Client: My target is the bacterial Clp protease adapter ClpS: MIVAESTPRQKQSPQTAAQTQPAEAWRVVVLNDPVNRMSYVVMVLRRVFGFDEPRARQHMLQVHEQGRSIVWTGTREQAEAHLFSLHQWHLTAIIQADETS
My starting design is this minibinder: GLLRLEVAAFVKDDNGEEQFINSEVPGVREENIVETIKKAYSDKGFVLLSVKAKPGKKEIMYDTEIHPKSDPSKVFSGFVIATPDPNDNNQ

The two are predicted to dock like this:
Amino acid sequence: MIVAESTPRQKQSPQTAAQTQPAEAWRVVVLNDPVNRMSYVVMVLRRVFGFDEPRARQHMLQVHEQGRSIVWTGTREQAEAHLFSLHQWHLTAIIQADETS
Amino acid sequence: GLLRLEVAAFVKDDNGEEQFINSEVPGVREENIVETIKKAYSDKGFVLLSVKAKPGKKEIMYDTEIHPKSDPSKVFSGFVIATPDPNDNNQ
Repeated sequence: MIVAESTPRQKQSPQTAAQTQPAEAWRVVVLNDPVNRMSYVVMVLRRVFGFDEPRARQHMLQVHEQGRSIVWTGTREQAEAHLFSLHQWHLTAIIQADETS
Repeated sequence: GLLRLEVAAFVKDDNGEEQFINSEVPGVREENIVETIKKAYSDKGFVLLSVKAKPGKKEIMYDTEIHPKSDPSKVFSGFVIATPDPNDNNQ
């Protein structure tokens, strides 16, 4: 029994490069927290992200009214650093990959 | 019903370093909001220069301007958040 295997696959590499997005985007999301006062949230956002006061207040109101606010987007490494900082300030927060299915 | 006010601001101390001040006042009647804001800042050593209400749904937000009693030339921005007092109505 002779088996010959000369079925070279069609290369899709040139036009089917991996699902590489041009920019990696991870969201840092602050969540509503019944323990932390709203004014404290404003203070933390200003100190962690350098927002001016109107911007920090806007994010705090989104958290209060909508349960969450996206406060930063960027690389996973930087998002993880921000998450760590927010947790050190005792805010409730998560990170999420910002990928479209 | 009664409100709970959070009266806050970012100010600078004598070394030029930013400080966050805040105070909470429970049991505030709606007609007493401005006087409560004035007193809360005054207790911290600041004079209320202006207050501007922003429209809201379940809470009321104010933008404020304040200055230290000791130096009227140093104007800082503050904010106030008024929410329903959870201790209102004994329940």
What is the site like?

Consultant: It is mostly helical. The target offers hydrophobic M38, V42, M43, M60 and L61, polar S39, Y40 and H64, acidic E53 and E65, and basic R46, R47 and R57, plus R37 in a loop. Every structure and outcome here is predicted, and none is measured.

Client: Binder F10, in strand 1, packs against target V42, M43, R46 and E53, while E24, in strand 2, forms a salt bridge with target R37. Does F10Y with E24R leave affinity intact?

Consultant: No, predicted affinity drops sharply, with no reliable pose. A hydroxyl may suit that partly greasy patch poorly, and arginine could repel R37, but neither swap is tested alone.

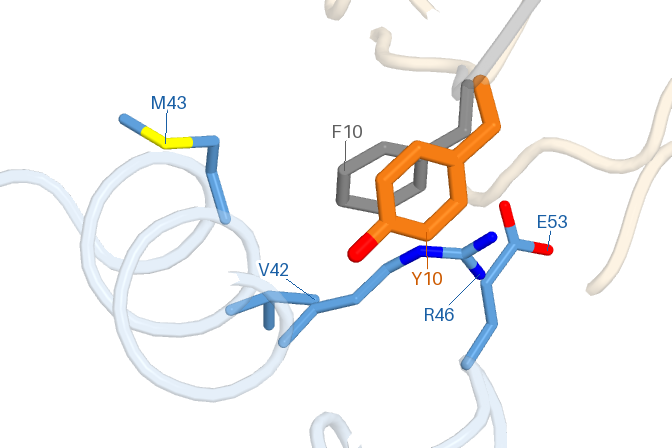
F10Y laid onto the earlier pose near V42, M43, R46 and E53, with the old side chain gray, the new one orange and target residues blue. Each close-up shows one of several predicted models, with close polar atoms joined by dashes; the description keeps to bonds found in a majority of the models.

Client: Binder loop residue E59 touches target L61 and hydrogen-bonds to H64, close to E65. In which direction does E59V push binding?

Consultant: Upward, in the prediction. Valine keeps only the L61 contact, but relieving repulsion from E65 probably outweighs the lost hydrogen bond. This becomes the working design.

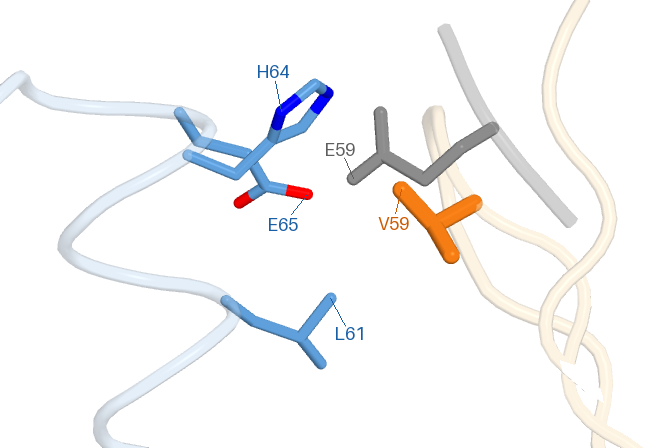
E59V with target L61, H64 and E65.

Client: G56, in the same binder loop, has no lasting target contact. Does the G56Q variant bind more tightly than the working design?

Consultant: Yes, it is predicted to, and we keep it. Glutamine takes over target L61 from V59, and binder K57 reaches target E65. The added side chain may seat the loop better.

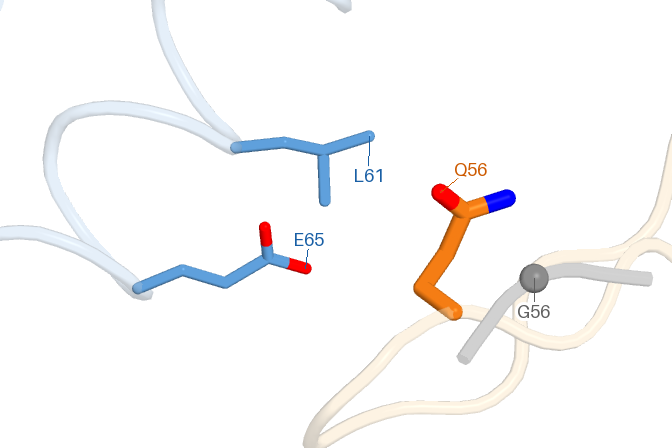
G56Q with target L61 and E65.

Client: Binder F79, in strand 5, rests on target S39, V42 and E53. Does affinity survive F79L?

Consultant: No, computed affinity falls steeply, and the binder finds no convincing placement. Leucine is still hydrophobic, so the flat ring's shape probably matters.

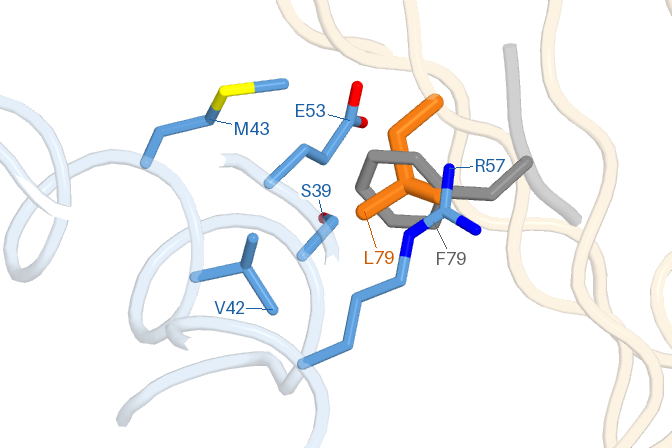
F79L with target S39, V42, M43, E53 and R57.

Client: Binder D63, in strand 4, forms a salt bridge with target R57. Which way does D63Y move binding?

Consultant: Downward, as modelled. Tyrosine lies against R57 but cannot balance its charge, a likely cost. Binder M61 also loses target M60 and L61.

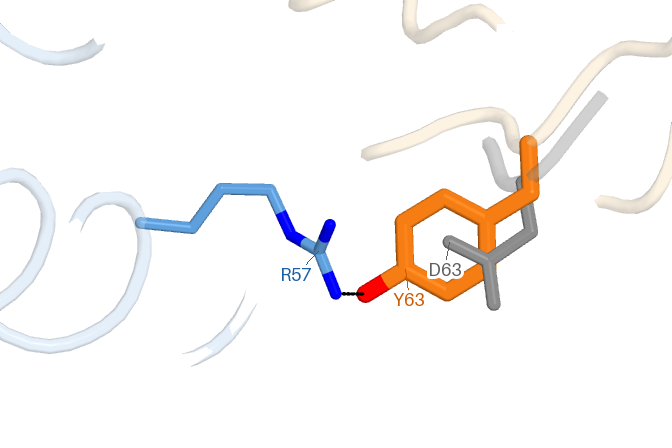
D63Y with target R57.

Client: Binder E6, in strand 1, touches target R37 and hydrogen-bonds to the backbone and side chain of S39. Is the E6A variant a tighter binder?

Consultant: No, predicted binding is far weaker, and the pose becomes uncertain. Alanine's methyl cannot accept those hydrogen bonds, which seem to anchor the binder.

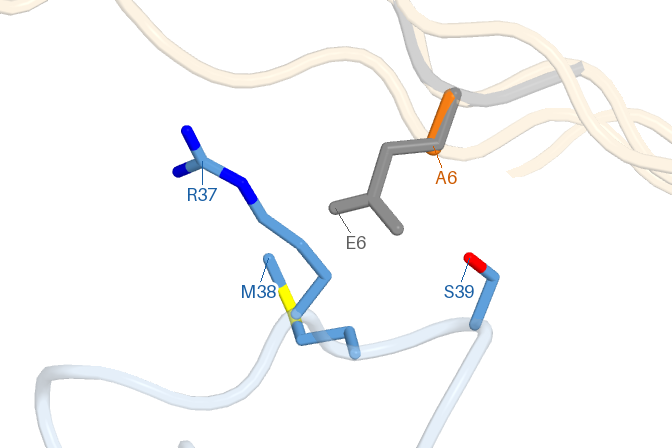
E6A laid onto the earlier pose near target R37, M38 and S39.

Client: Binder M61, in strand 4, packs against target R57, M60 and L61. Does M61E leave affinity intact?

Consultant: Predicted affinity actually increases. Glutamate keeps the L61 contact and adds a salt bridge to R57, which likely explains the gain. It joins the working design.

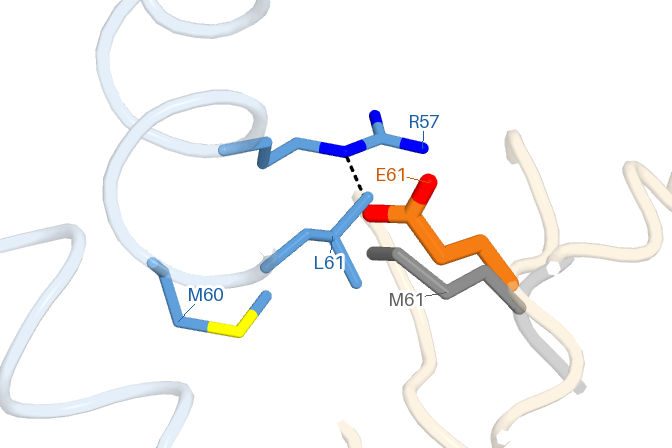
M61E with target R57, M60 and L61.

Client: Binder F10 now touches target V42, M43 and R46, and loop residue K58 touches target E65. Where does F10Q with K58Q push binding?

Consultant: Far downward in the prediction, leaving no dependable pose. Losing the ring from a hydrophobic patch is a plausible cause, but the lysine's charge goes too, so the blame cannot be assigned.

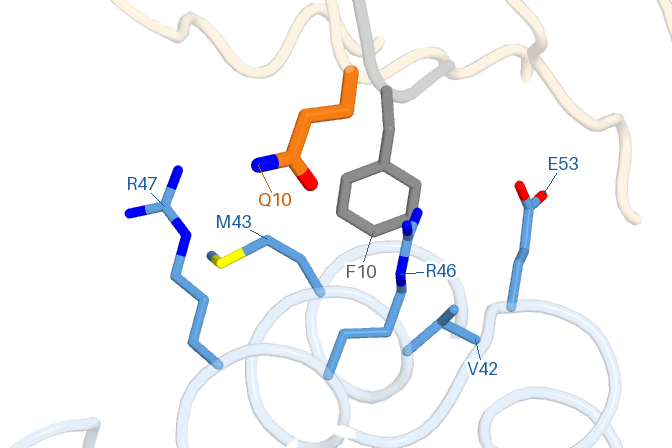
F10Q with target V42, M43, R46, R47 and E53.

Client: Binder loop residue K57 only grazes target E65. Does the K57R variant bind more tightly?

Consultant: No, modelled binding is much weaker. The arginine makes no persistent contact, and target L61 passes from binder Q56 back to V59. The loop may shift, but these contacts hardly explain so large a loss.

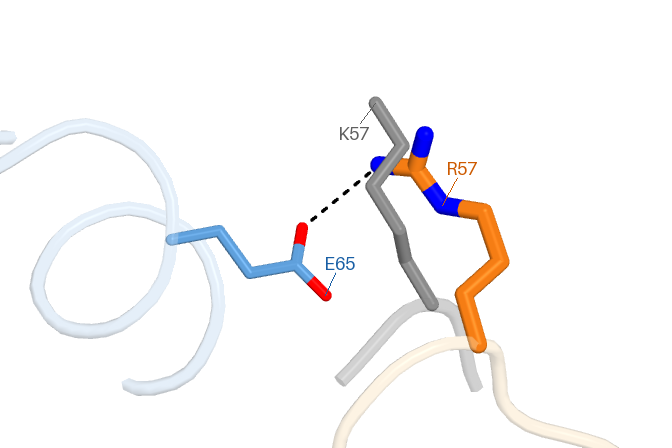
K57R with target E65.

Client: Binder E61 pairs with target R57 and touches target L61. Does affinity hold up under E61L?

Consultant: No, predicted affinity plunges, and no pose is trustworthy. The salt bridge is impossible, yet uncharged methionine held a pose here, so leucine's branched shape may also fit badly.

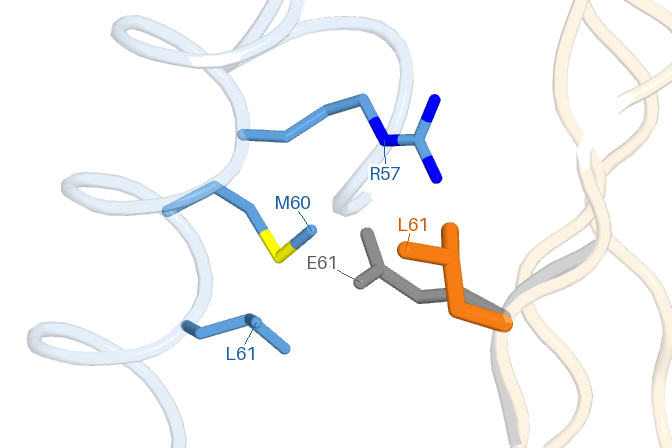
E61L laid onto the earlier pose near target R57, M60 and L61.

Client: Binder F79 now touches target R57 as well as S39, V42 and E53. In which direction does F79W push binding?

Consultant: Steeply downward, as computed, with no settled pose. Since leucine also fares badly, the space seems to fit phenylalanine closely, with tryptophan probably too bulky.

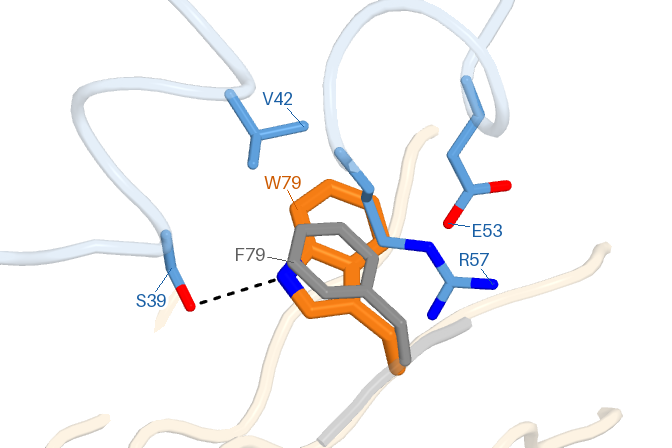
F79W with target S39, V42, E53 and R57.

Client: Binder G78, in strand 5, just brushes target E53 and R57. Does the G78L variant bind more tightly?

Consultant: No, it is predicted to bind far more weakly. Leucine merely skims E53. Binder K57 gains a backbone hydrogen bond to target E65, but binder E6, E18 and I81 lose packing or pairing with target S39, R47 and M60, respectively. The bulk may displace the sheet.

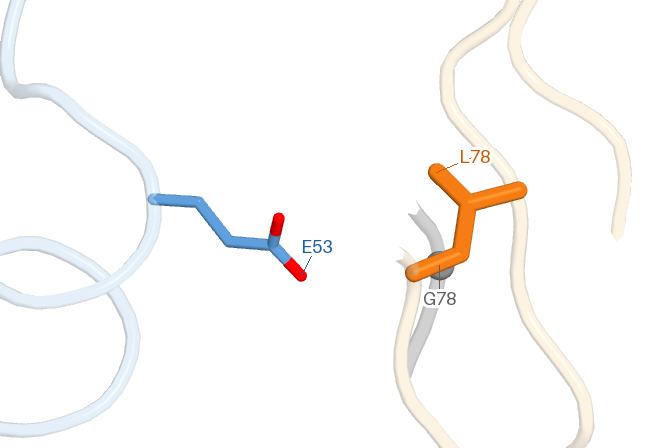
G78L with target E53.

Client: Binder K58 lies against target E65. Does K58L leave affinity intact?

Consultant: Yes, predicted affinity is about the same. Leucine touches target H64 and E65, so a positive charge seems unnecessary here. The working design keeps lysine.

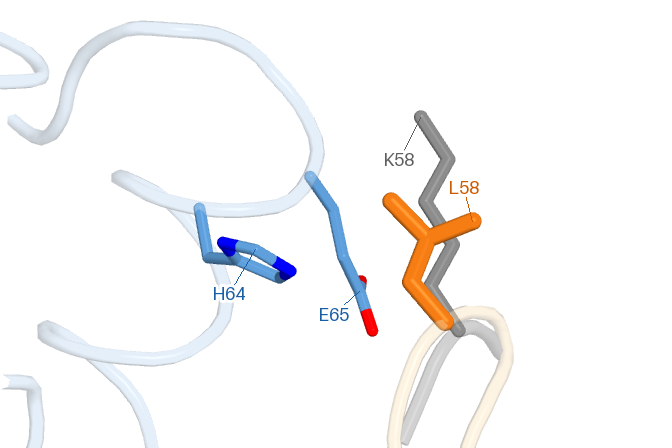
K58L with target H64 and E65.

Client: Binder R4, in strand 1, has no steady contact, and Y62, in strand 4, scarcely meets target R57. Which way does R4F with Y62F move binding?

Consultant: Upward, by prediction, and both swaps stay. F4 packs against target R37, while F62 remains marginal. Replacing a positive charge near R37 with a ring may help, but neither swap can take sole credit.

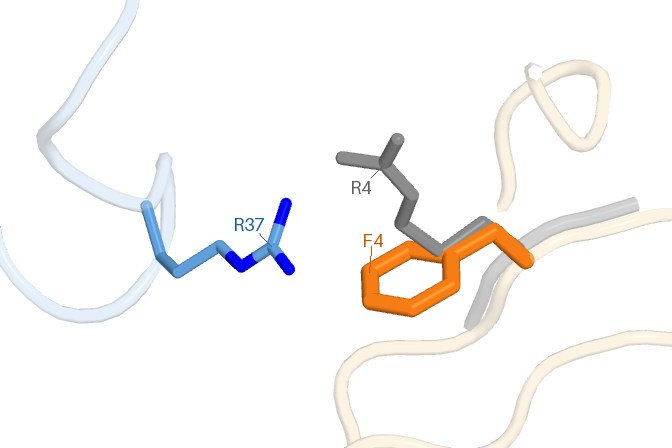
R4F with target R37.

Client: Binder D63 still pairs with target R57. Does the D63E variant bind more tightly?

Consultant: No, computed binding is weaker. The salt bridge survives, though binder K57 loses target E65. Taken with the tyrosine result, this suggests that short length matters as well as charge.

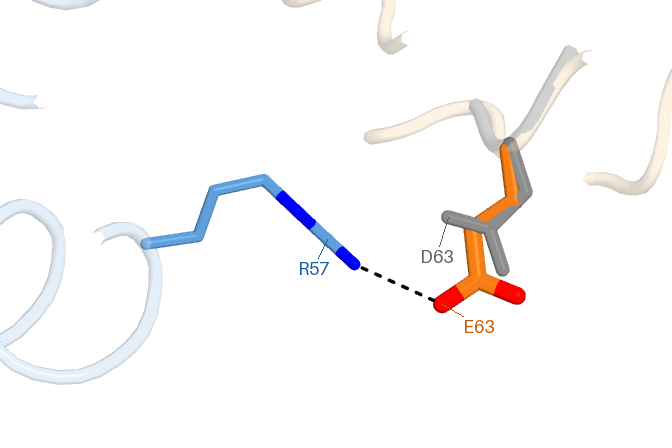
D63E with target R57.

Client: Binder loop residue N89 makes no regular target contact. Does N89D preserve affinity?

Consultant: Yes, predicted affinity is essentially unchanged. Aspartate also stays clear of the target, which is presumably why. We keep asparagine.

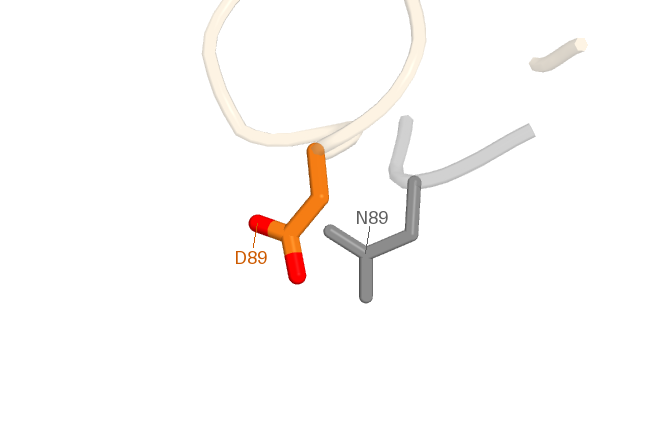
N89D, with no target residue close enough to draw.

Client: Which design comes out best overall?

Consultant: The one carrying E59V, G56Q, M61E, R4F and Y62F, with a confidently modelled interface and far better predicted binding than the start: GLLFLEVAAFVKDDNGEEQFINSEVPGVREENIVETIKKAYSDKGFVLLSVKAKPQKKVIEFDTEIHPKSDPSKVFSGFVIATPDPNDNNQ

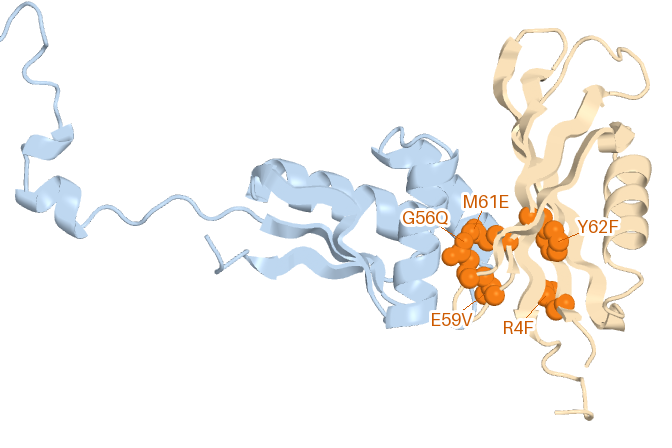
The final complex, with the target pale blue, the binder pale orange and side chains that differ from the start as orange spheres.

Client: What does this target want from a binder?

Consultant: The predictions favor acids facing its arginines and closely fitted hydrophobic groups between them. Binder E6 hydrogen-bonds at target M38 and S39, while E61 and the short D63 pair with target R57. Binder E24 meets target R37, and E18 meets R46 and R47, though neither is tested alone.

Phenylalanine is preferred at binder position 79, over target S39 and V42. Binder F10, over V42 and M43, and F4, against R37, also look useful, but change only in paired swaps. In the binder's loop, the predictions favor glutamine at 56, lysine at 57 and valine over an acid at 59, while 58 and the distant 89 tolerate the swaps tried.

They argue against removing E6's carboxylate, resizing F79, lengthening D63, putting leucine at binder 61 or 78, and assuming that a conservative swap such as K57R is harmless.